# Designing a minibinder for an acyl-CoA thioesterase

The target is an acyl-CoA thioesterase from Actinomycetes.

Target sequence: MTTPVYHYRHLVTFDETNLVGNVYFAHYLHWQGHCRERFLLDHAPGVLKAVQSGELALVTVSCAMDYYAESFGLDVIDVGMTLRGKGANRVEMDFQFCRDDVTVAIGRQTVACMRRDGDRTVPVSVPEELARAVEMFAP

Starting binder sequence: MRPRPRRIVVDNDTGEAYMDLPEEDIPAHMAELGIETWEVEPAADPAFRRVYLDENGTAALMEALGIN

Predicted starting complex, target first:
Amino acid sequence: MTTPVYHYRHLVTFDETNLVGNVYFAHYLHWQGHCRERFLLDHAPGVLKAVQSGELALVTVSCAMDYYAESFGLDVIDVGMTLRGKGANRVEMDFQFCRDDVTVAIGRQTVACMRRDGDRTVPVSVPEELARAVEMFAP
Amino acid sequence: MRPRPRRIVVDNDTGEAYMDLPEEDIPAHMAELGIETWEVEPAADPAFRRVYLDENGTAALMEALGIN
Repeated sequence: MTTPVYHYRHLVTFDETNLVGNVYFAHYLHWQGHCRERFLLDHAPGVLKAVQSGELALVTVSCAMDYYAESFGLDVIDVGMTLRGKGANRVEMDFQFCRDDVTVAIGRQTVACMRRDGDRTVPVSVPEELARAVEMFAP
Repeated sequence: MRPRPRRIVVDNDTGEAYMDLPEEDIPAHMAELGIETWEVEPAADPAFRRVYLDENGTAALMEALGIN
């Protein structure tokens, strides 16, 4: 039985490329963010609304990228994401970046769920809506 | 049998921020990020170096990556 993978297809634009023609490395993290936002829209819209209003923050605690091959303008990158809970207030996301059937990069990020408390932020548990969505795409 | 990857790691829990890059690529990478100070150590692959960033360099990397 295969675990569902959340997919986001990204068309590389020329403004994402260096003079040589390859994608500037930081854009892969931007694509992780795009994928995360689309996932929230599709599967945890209440959480997305809470983030937009400032009631909730998803704060990136860590990220990592391994780059195996270059990407170029007009490439279509399939960003595959799986998620898992990490303690009570964190979600870890694993990413695979594919062009056709070739993995060009892999990534990981961990976010912490926080809320605003006056001038500071404090940890909160992963909201139930998000926790359920994470379980749908857990390895 | 994968080639050795370029790597970026930022971990706010441990305070660790580094990149694994081919040695010849380091100056251009740092210039693009606006980073002026870094420390270089050997990596497992002799063609690569592990580049450690100070507080200012880490902030510049995080900004470029869209993380805060």

Every structure and every change in binding described here is a computed prediction, with no measurement behind it.

## Variant 1: P5S and R7F

What happens when the starting binder takes P5S in its opening loop and R7F in its first strand?

Prediction: The variant ranks far worse, and its position on the target becomes uncertain. In the starting design, binder P5 rests against target D66 and Y68, while binder R7 forms a salt bridge with D66. Serine is more flexible than proline and phenylalanine has no charge to pair, so either mutation could be responsible.

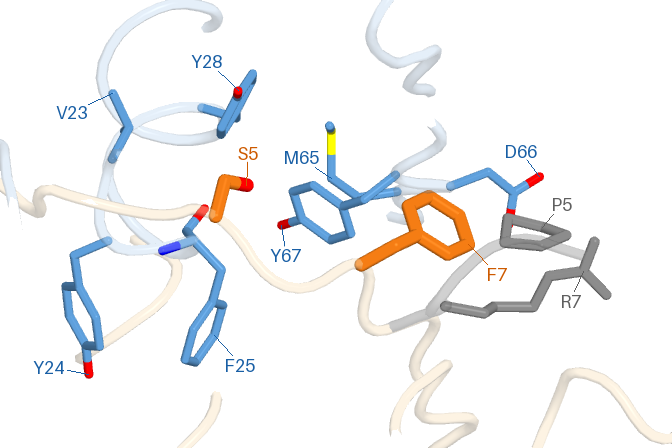
P5S and R7F laid onto the earlier pose near target F25, D66 and Y67, with old side chains gray, new ones orange and target residues blue. In every panel, a dashed line is a polar contact in that particular model; a bond that most other predictions lack is treated as absent in the text.

## Variant 2: I8E

The starting design remains the incumbent, the best so far. How does I8E, in its first strand, compare?

Prediction: Computed binding goes down sharply, and no reliable bound arrangement emerges. Binder I8 packs against target F25 and Y67 and shares a backbone hydrogen bond with target M65. Putting a carboxylate among these aromatic rings probably carries a high desolvation cost.

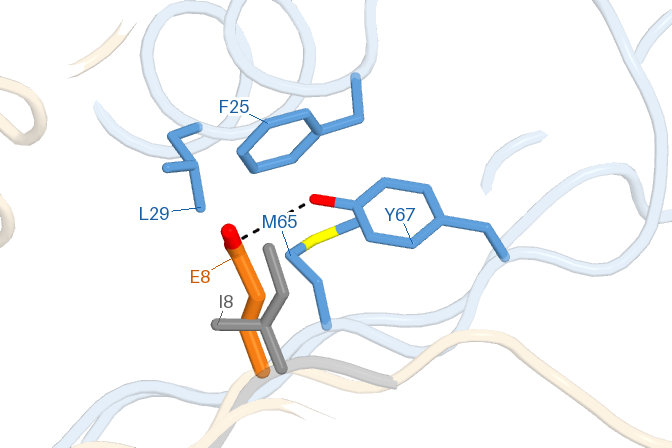
I8E beside target F25, L29, M65 and Y67.

## Variant 3: V9M and L33M

What follows from V9M in the binder's first strand together with L33M in its first helix?

Prediction: The pair is predicted to be very harmful, leaving the binder without a dependable placement. In the incumbent, V9 only grazes target C63 and A64, while L33 lies against target F25. Flexible methionines may fit less well than the branched originals, but their effects cannot be separated.

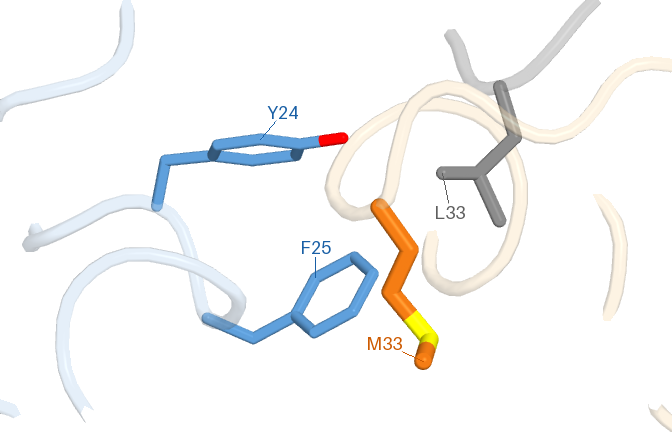
L33M laid onto the earlier pose, with target Y24 and F25.

## Variant 4: R6Y and V9M

How does the binder fare with both R6Y and V9M in its first strand?

Prediction: It ranks far worse and cannot be placed with confidence. Binder R6 packs against target Y67, pairs with its backbone and forms a salt bridge with target E70. Tyrosine cannot supply that charge, although V9M, shared with the previous variant, is also a suspect.

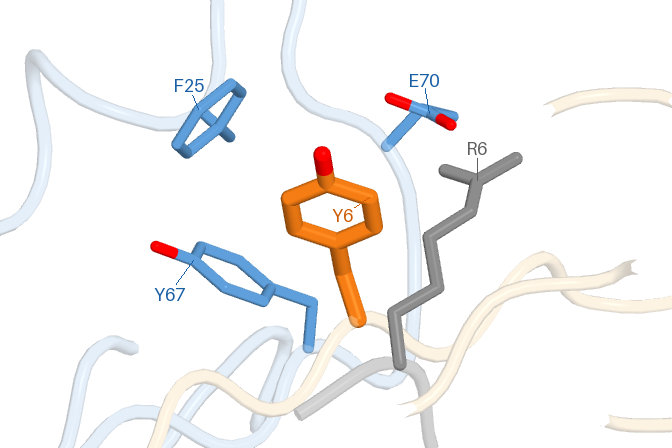
R6Y superimposed on the earlier pose, near target F25, Y67 and E70.

## Variant 5: N12L

What does N12L do in the loop after the binder's first strand?

Prediction: The modelled interface improves, and N12L is carried forward in a new incumbent. Asparagine and leucine both pack against target V61 and share a backbone hydrogen bond with it. Since the contacts are the same, the gain plausibly comes from chemistry: leucine offers a nonpolar partner to a nonpolar valine.

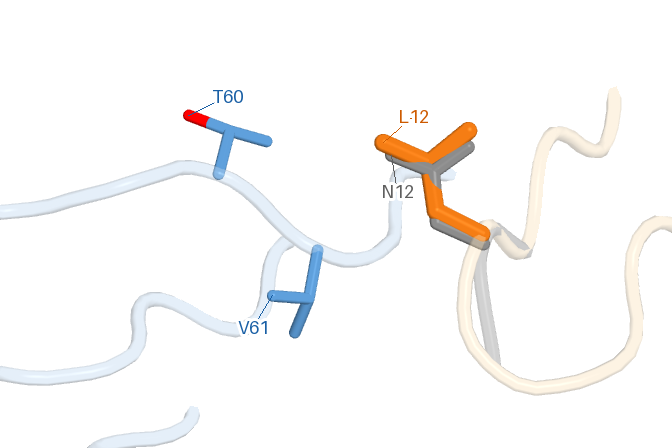
N12L next to target T60 and V61.

## Variant 6: P5S and R6Y

With N12L in place, what is the effect of P5S and R6Y, where the opening loop joins the first strand?

Prediction: They are predicted to weaken binding greatly. Binder P5's packing against target D66 and Y68 gives way to a faint touch on Y67 and Y68. Binder Y6 keeps its hold on target Y67 and reaches target F25, which also gains binder M19 but loses binder L61. The new aromatic contact apparently fails to offset the loss of proline, arginine or both.

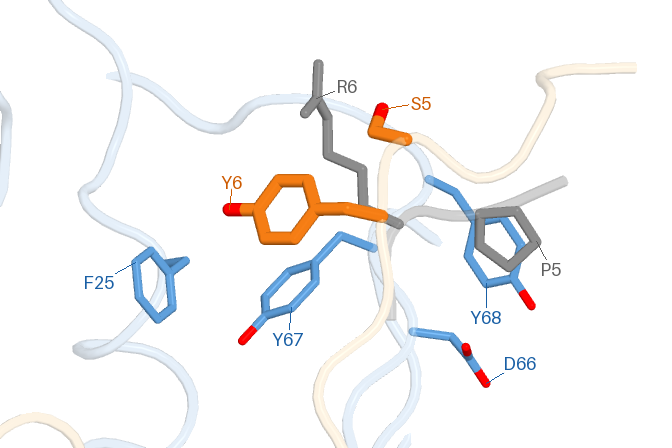
P5S and R6Y with target F25, D66, Y67 and Y68.

## Variant 7: V9T

How does the design respond to V9T alone, in the first strand?

Prediction: Computed binding drops steeply, and the bound arrangement becomes uncertain. Binder V9 hardly meets target C63 and A64, so the contacts do not explain this. Threonine has nearly valine's shape but carries a hydroxyl, which may disturb nonpolar packing within the binder.

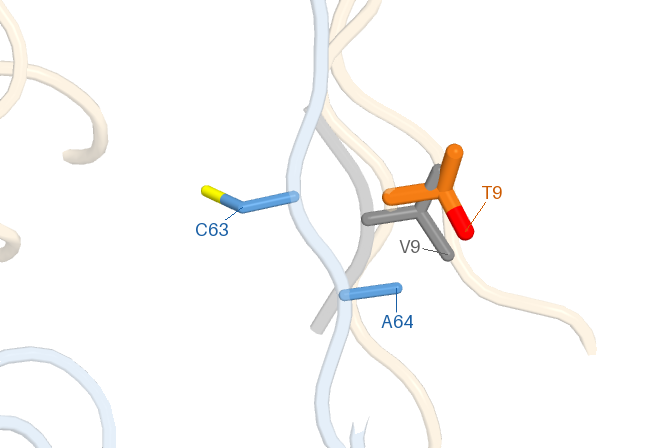
V9T near target C63 and A64.

## Variant 8: V10R

Where does V10R, one step along the same strand, leave the design?

Prediction: The modelled interface deteriorates badly. Binder R10 retains the backbone hydrogen bond with target C63 but loses valine's packing there. Binder P5 also leaves target D66 and Y68, and binder L33 leaves target F25. A long, charged side chain seems to fit poorly enough to disturb distant contacts.

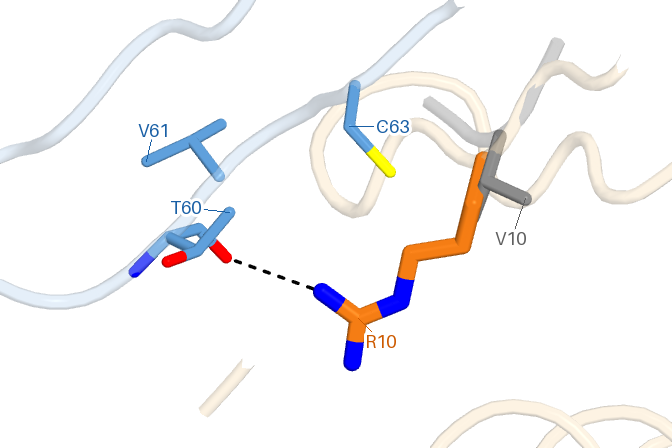
V10R alongside target T60, V61 and C63.

## Variant 9: D54N

What comes of D54N, which removes a negative charge from a binder loop?

Prediction: The mutation is predicted to be harmless, ranking about level with the incumbent, and is not kept. Neither side chain has a lasting contact with the target, which probably explains the indifference.

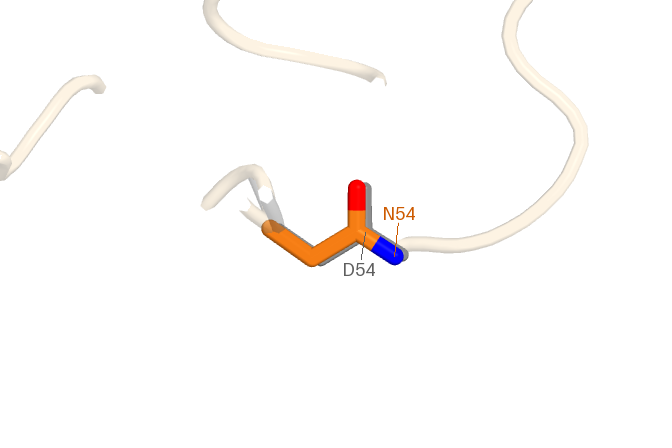
D54N, with no target residue near enough to draw.

## Variant 10: M19L

How does M19L, in the binder's second strand, affect the ranking?

Prediction: The variant ranks better, so M19L joins N12L in the incumbent. Neither residue at position 19 steadily touches the target, but contacts shift elsewhere. Binder P5 moves from target D66 and Y68 to F25. Binder R6 trades packing on target Y67 for Y68 and gains a salt bridge with D66. Leucine may act indirectly, by adjusting the binder's own packing.

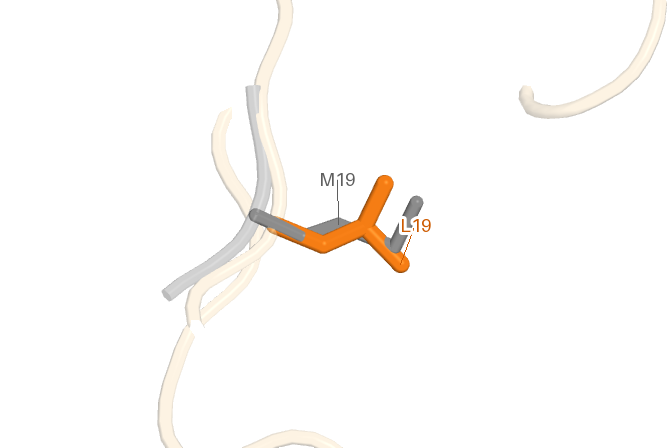
M19L, with no target residue within drawing range.

## Variant 11: R6K and E39P

What results from R6K in the binder's first strand plus E39P in its third?

Prediction: Computed binding goes down by a wide margin. Binder K6 packs against target Y67 and keeps the backbone bond there, but lacks arginine's contacts with target D66 and Y68. Binder R2 picks up Y68, while binder P5 shifts from target F25 to D66. Position 39 has no steady target contact, yet proline removes a backbone hydrogen-bond donor and could disrupt its strand. Either mutation may be the cause.

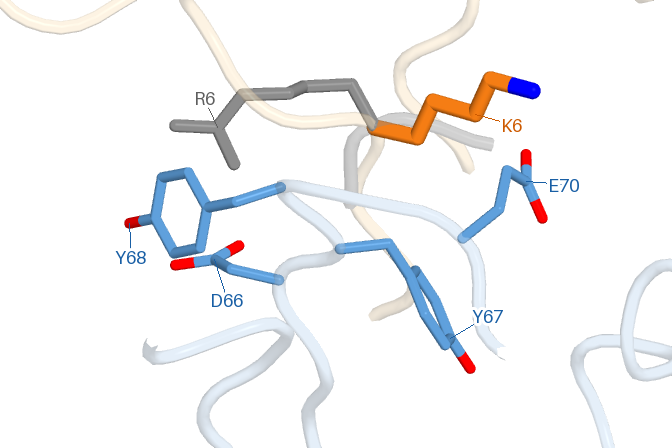
R6K among target D66, Y67, Y68 and E70.

## Variant 12: R4I and T37S

What happens with R4I in the binder's opening loop and T37S in a later loop?

Prediction: The pair is predicted to strengthen binding, and both mutations enter the incumbent. Binder I4 still packs against target Y67 and E70, but gives up arginine's E70 salt bridge, Y68 hydrogen bond and A69 contact. Binder R2 gains a hydrogen bond to target N22 and packing on Y24, while binder L61 replaces L65 against target F25.

A compact nonpolar residue may let the opening loop settle more favorably. Position 37 makes no steady target contact before or after, but T37S could contribute indirectly.

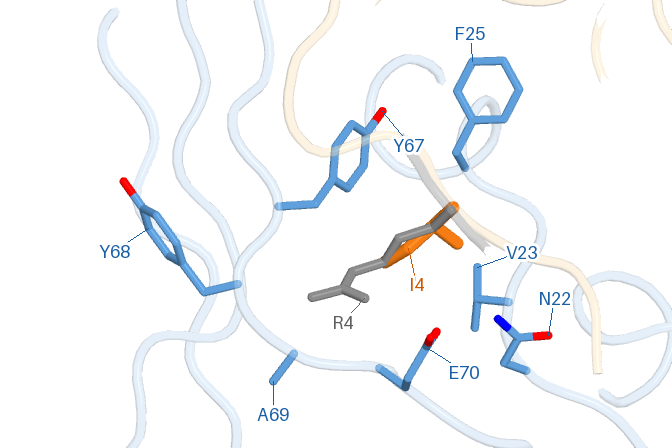
R4I with target N22, F25, Y67, Y68, A69 and E70.

## Variant 13: R6E and L12F

How do R6E and L12F, at opposite ends of the binder's first strand, compare with the new incumbent?

Prediction: They rank far worse. Binder E6 stays paired with target Y67 but loses the D66 salt bridge and Y68 packing, and binder M1 lets go of target N22, E70 and F72. Binder F12 keeps leucine's contacts with target V61. Repulsion between the new glutamate and target D66 is a likely cause, though phenylalanine's bulk may also matter.

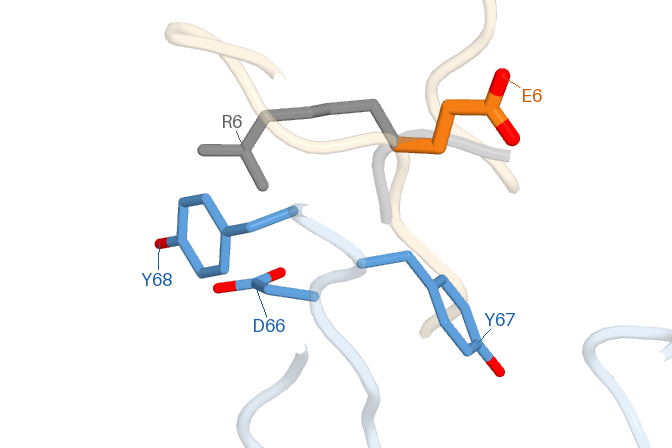
R6E beside target D66, Y67 and Y68.

## Variant 14: R2Q and L12Q

What is the effect of two glutamines in binder loops, R2Q and L12Q?

Prediction: The modelled interface deteriorates. Binder Q2 only brushes target N18 and N22, losing arginine's N22 hydrogen bond and Y24 packing. Binder Q12 retains the contacts with target V61 and adds a hydrogen bond to the backbone of target T60. The result fits the nonpolar preference suggested by N12L, but R2Q could equally account for it.

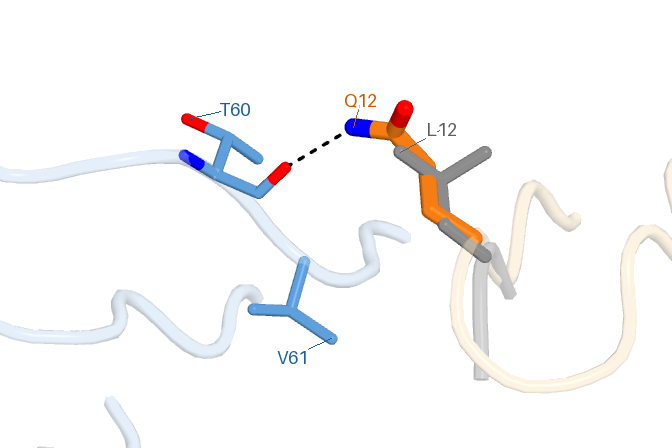
L12Q next to target T60 and V61.

## Variant 15: P5D

How does the binder fare with P5D in its opening loop?

Prediction: This mutation is predicted to be very harmful. Binder P5 now sits against target F25 and Y67, whereas aspartate merely skims target Y67, Y68 and A69. Binder R6 gains packing on F25 and Y67, but binder M1 loses target N22, E70 and F72. Proline's rigid, nonpolar ring probably both suits the aromatic surface and organizes the loop.

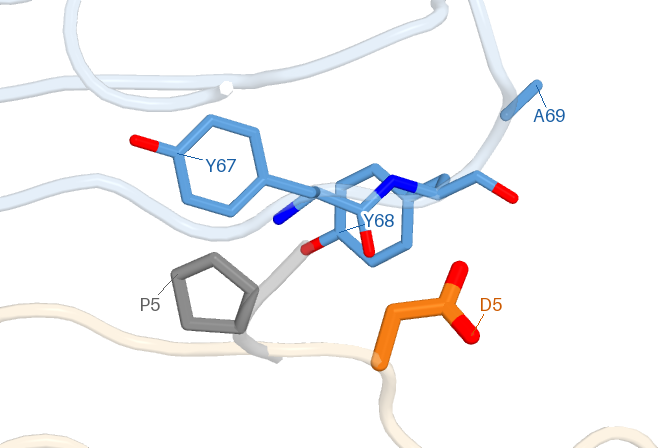
P5D near target Y67, Y68 and A69, with the old binder laid onto the new pose.

## Variant 16: V10R and H29F

What follows when V10R in the first strand comes with H29F in the first helix?

Prediction: Computed binding falls far below the incumbent's. Binder R10 again keeps the backbone bond to target C63 without the packing, and binder F29 touches target F25 as histidine does. Binder L65 and I67 gain contacts, but binder I8 loses packing on target M65 and binder E32 leaves target Y24. V10R's earlier result makes it the likely cause, leaving H29F's own effect unknown.

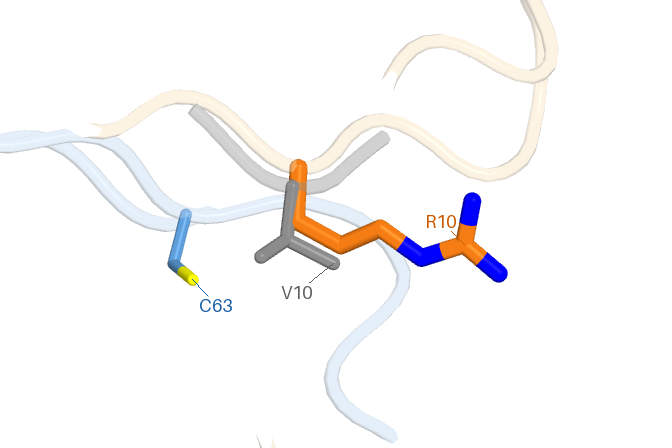
V10R with target C63.

## Variant 17: I8E

What does the first-strand mutation I8E do in the current incumbent?

Prediction: It is predicted to weaken binding severely, as in the starting design. Binder E8 keeps the packing on target F25 and the backbone bond with M65, and gains a hydrogen bond to Y67. However, isoleucine's packing against target M65 and Y67 disappears, and binder M1 loses its contacts. The polar bond seemingly cannot pay for a charge in this hydrophobic patch.

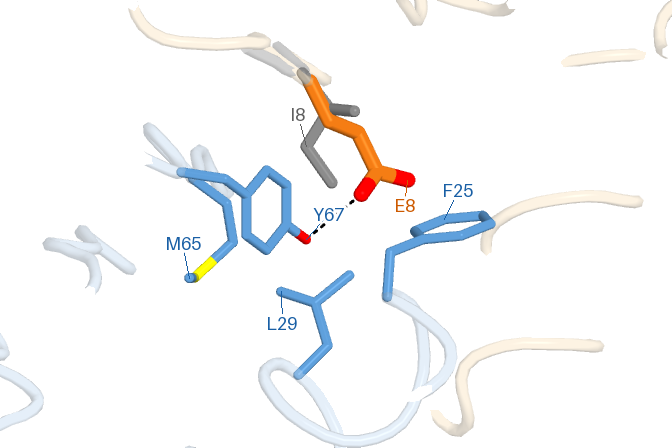
I8E among target F25, L29, M65 and Y67.

## Variant 18: D11N

How does D11N, at the end of the binder's first strand, compare?

Prediction: Computed binding is essentially unchanged, and the incumbent stays. Both side chains rest against target S62, and binder R2 gains a contact with target N18. The negative charge at position 11 appears dispensable.

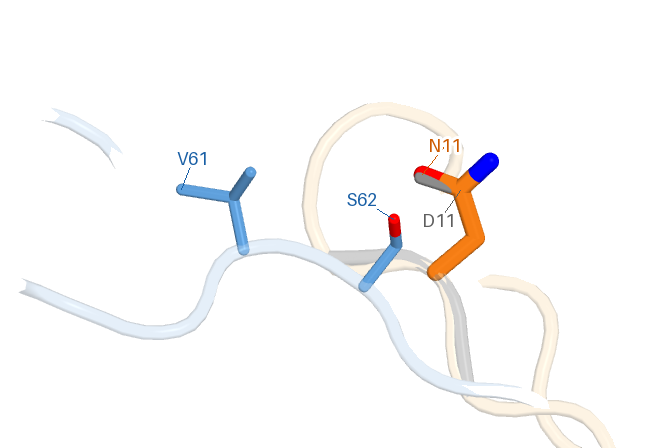
D11N beside target V61 and S62.

## The final design

The best design overall is variant 12, carrying R4I, N12L, M19L and T37S. It ranks far better than the start, and its interface is predicted with confidence.

Final binder sequence: MRPIPRRIVVDLDTGEAYLDLPEEDIPAHMAELGIESWEVEPAADPAFRRVYLDENGTAALMEALGIN

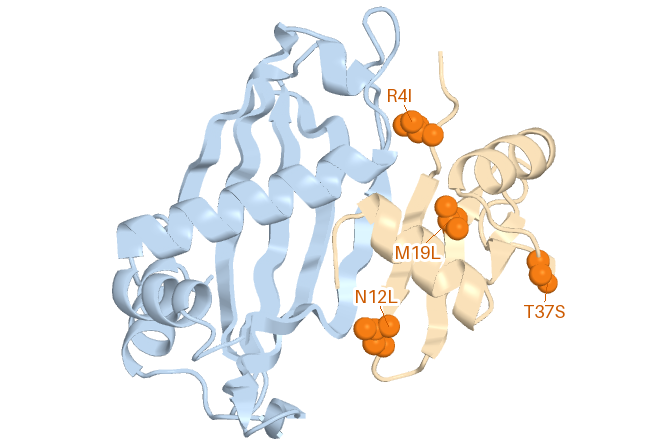
The whole final complex, with the target pale blue, the binder pale orange and side chains that differ from the start as orange spheres.

## What this target wants from a binder

The predictions favor a binder strand that pairs with the target's, through backbone hydrogen bonds from binder positions 6, 8, 10 and 12 to target Y67, M65, C63 and V61, respectively. Along it, they favor arginine at 6 near target D66, isoleucine at 8 against target F25, M65 and Y67, compact valine at 10 and nonpolar leucine at 12. Binder R7 and D13 add salt bridges to target D66 and R90.

Around the strand, binder P5, H29, L33 and L61 gather on target F25, while binder M1, R2 and I4 extend the interface to target N22, Y24, E70 and F72. Valine at binder position 9 and leucine at 19 are favored despite little or no target contact, perhaps because they support the fold. Binder positions 11 and 54 tolerate asparagine.

The predictions argue against an acidic residue at binder position 5 or 8, threonine at 9 and arginine at 10. Every replacement of binder R6 also ranks far worse, though always alongside another mutation. Keeping the backbone pairing is not enough for computed binding when the side chains along it no longer suit the target.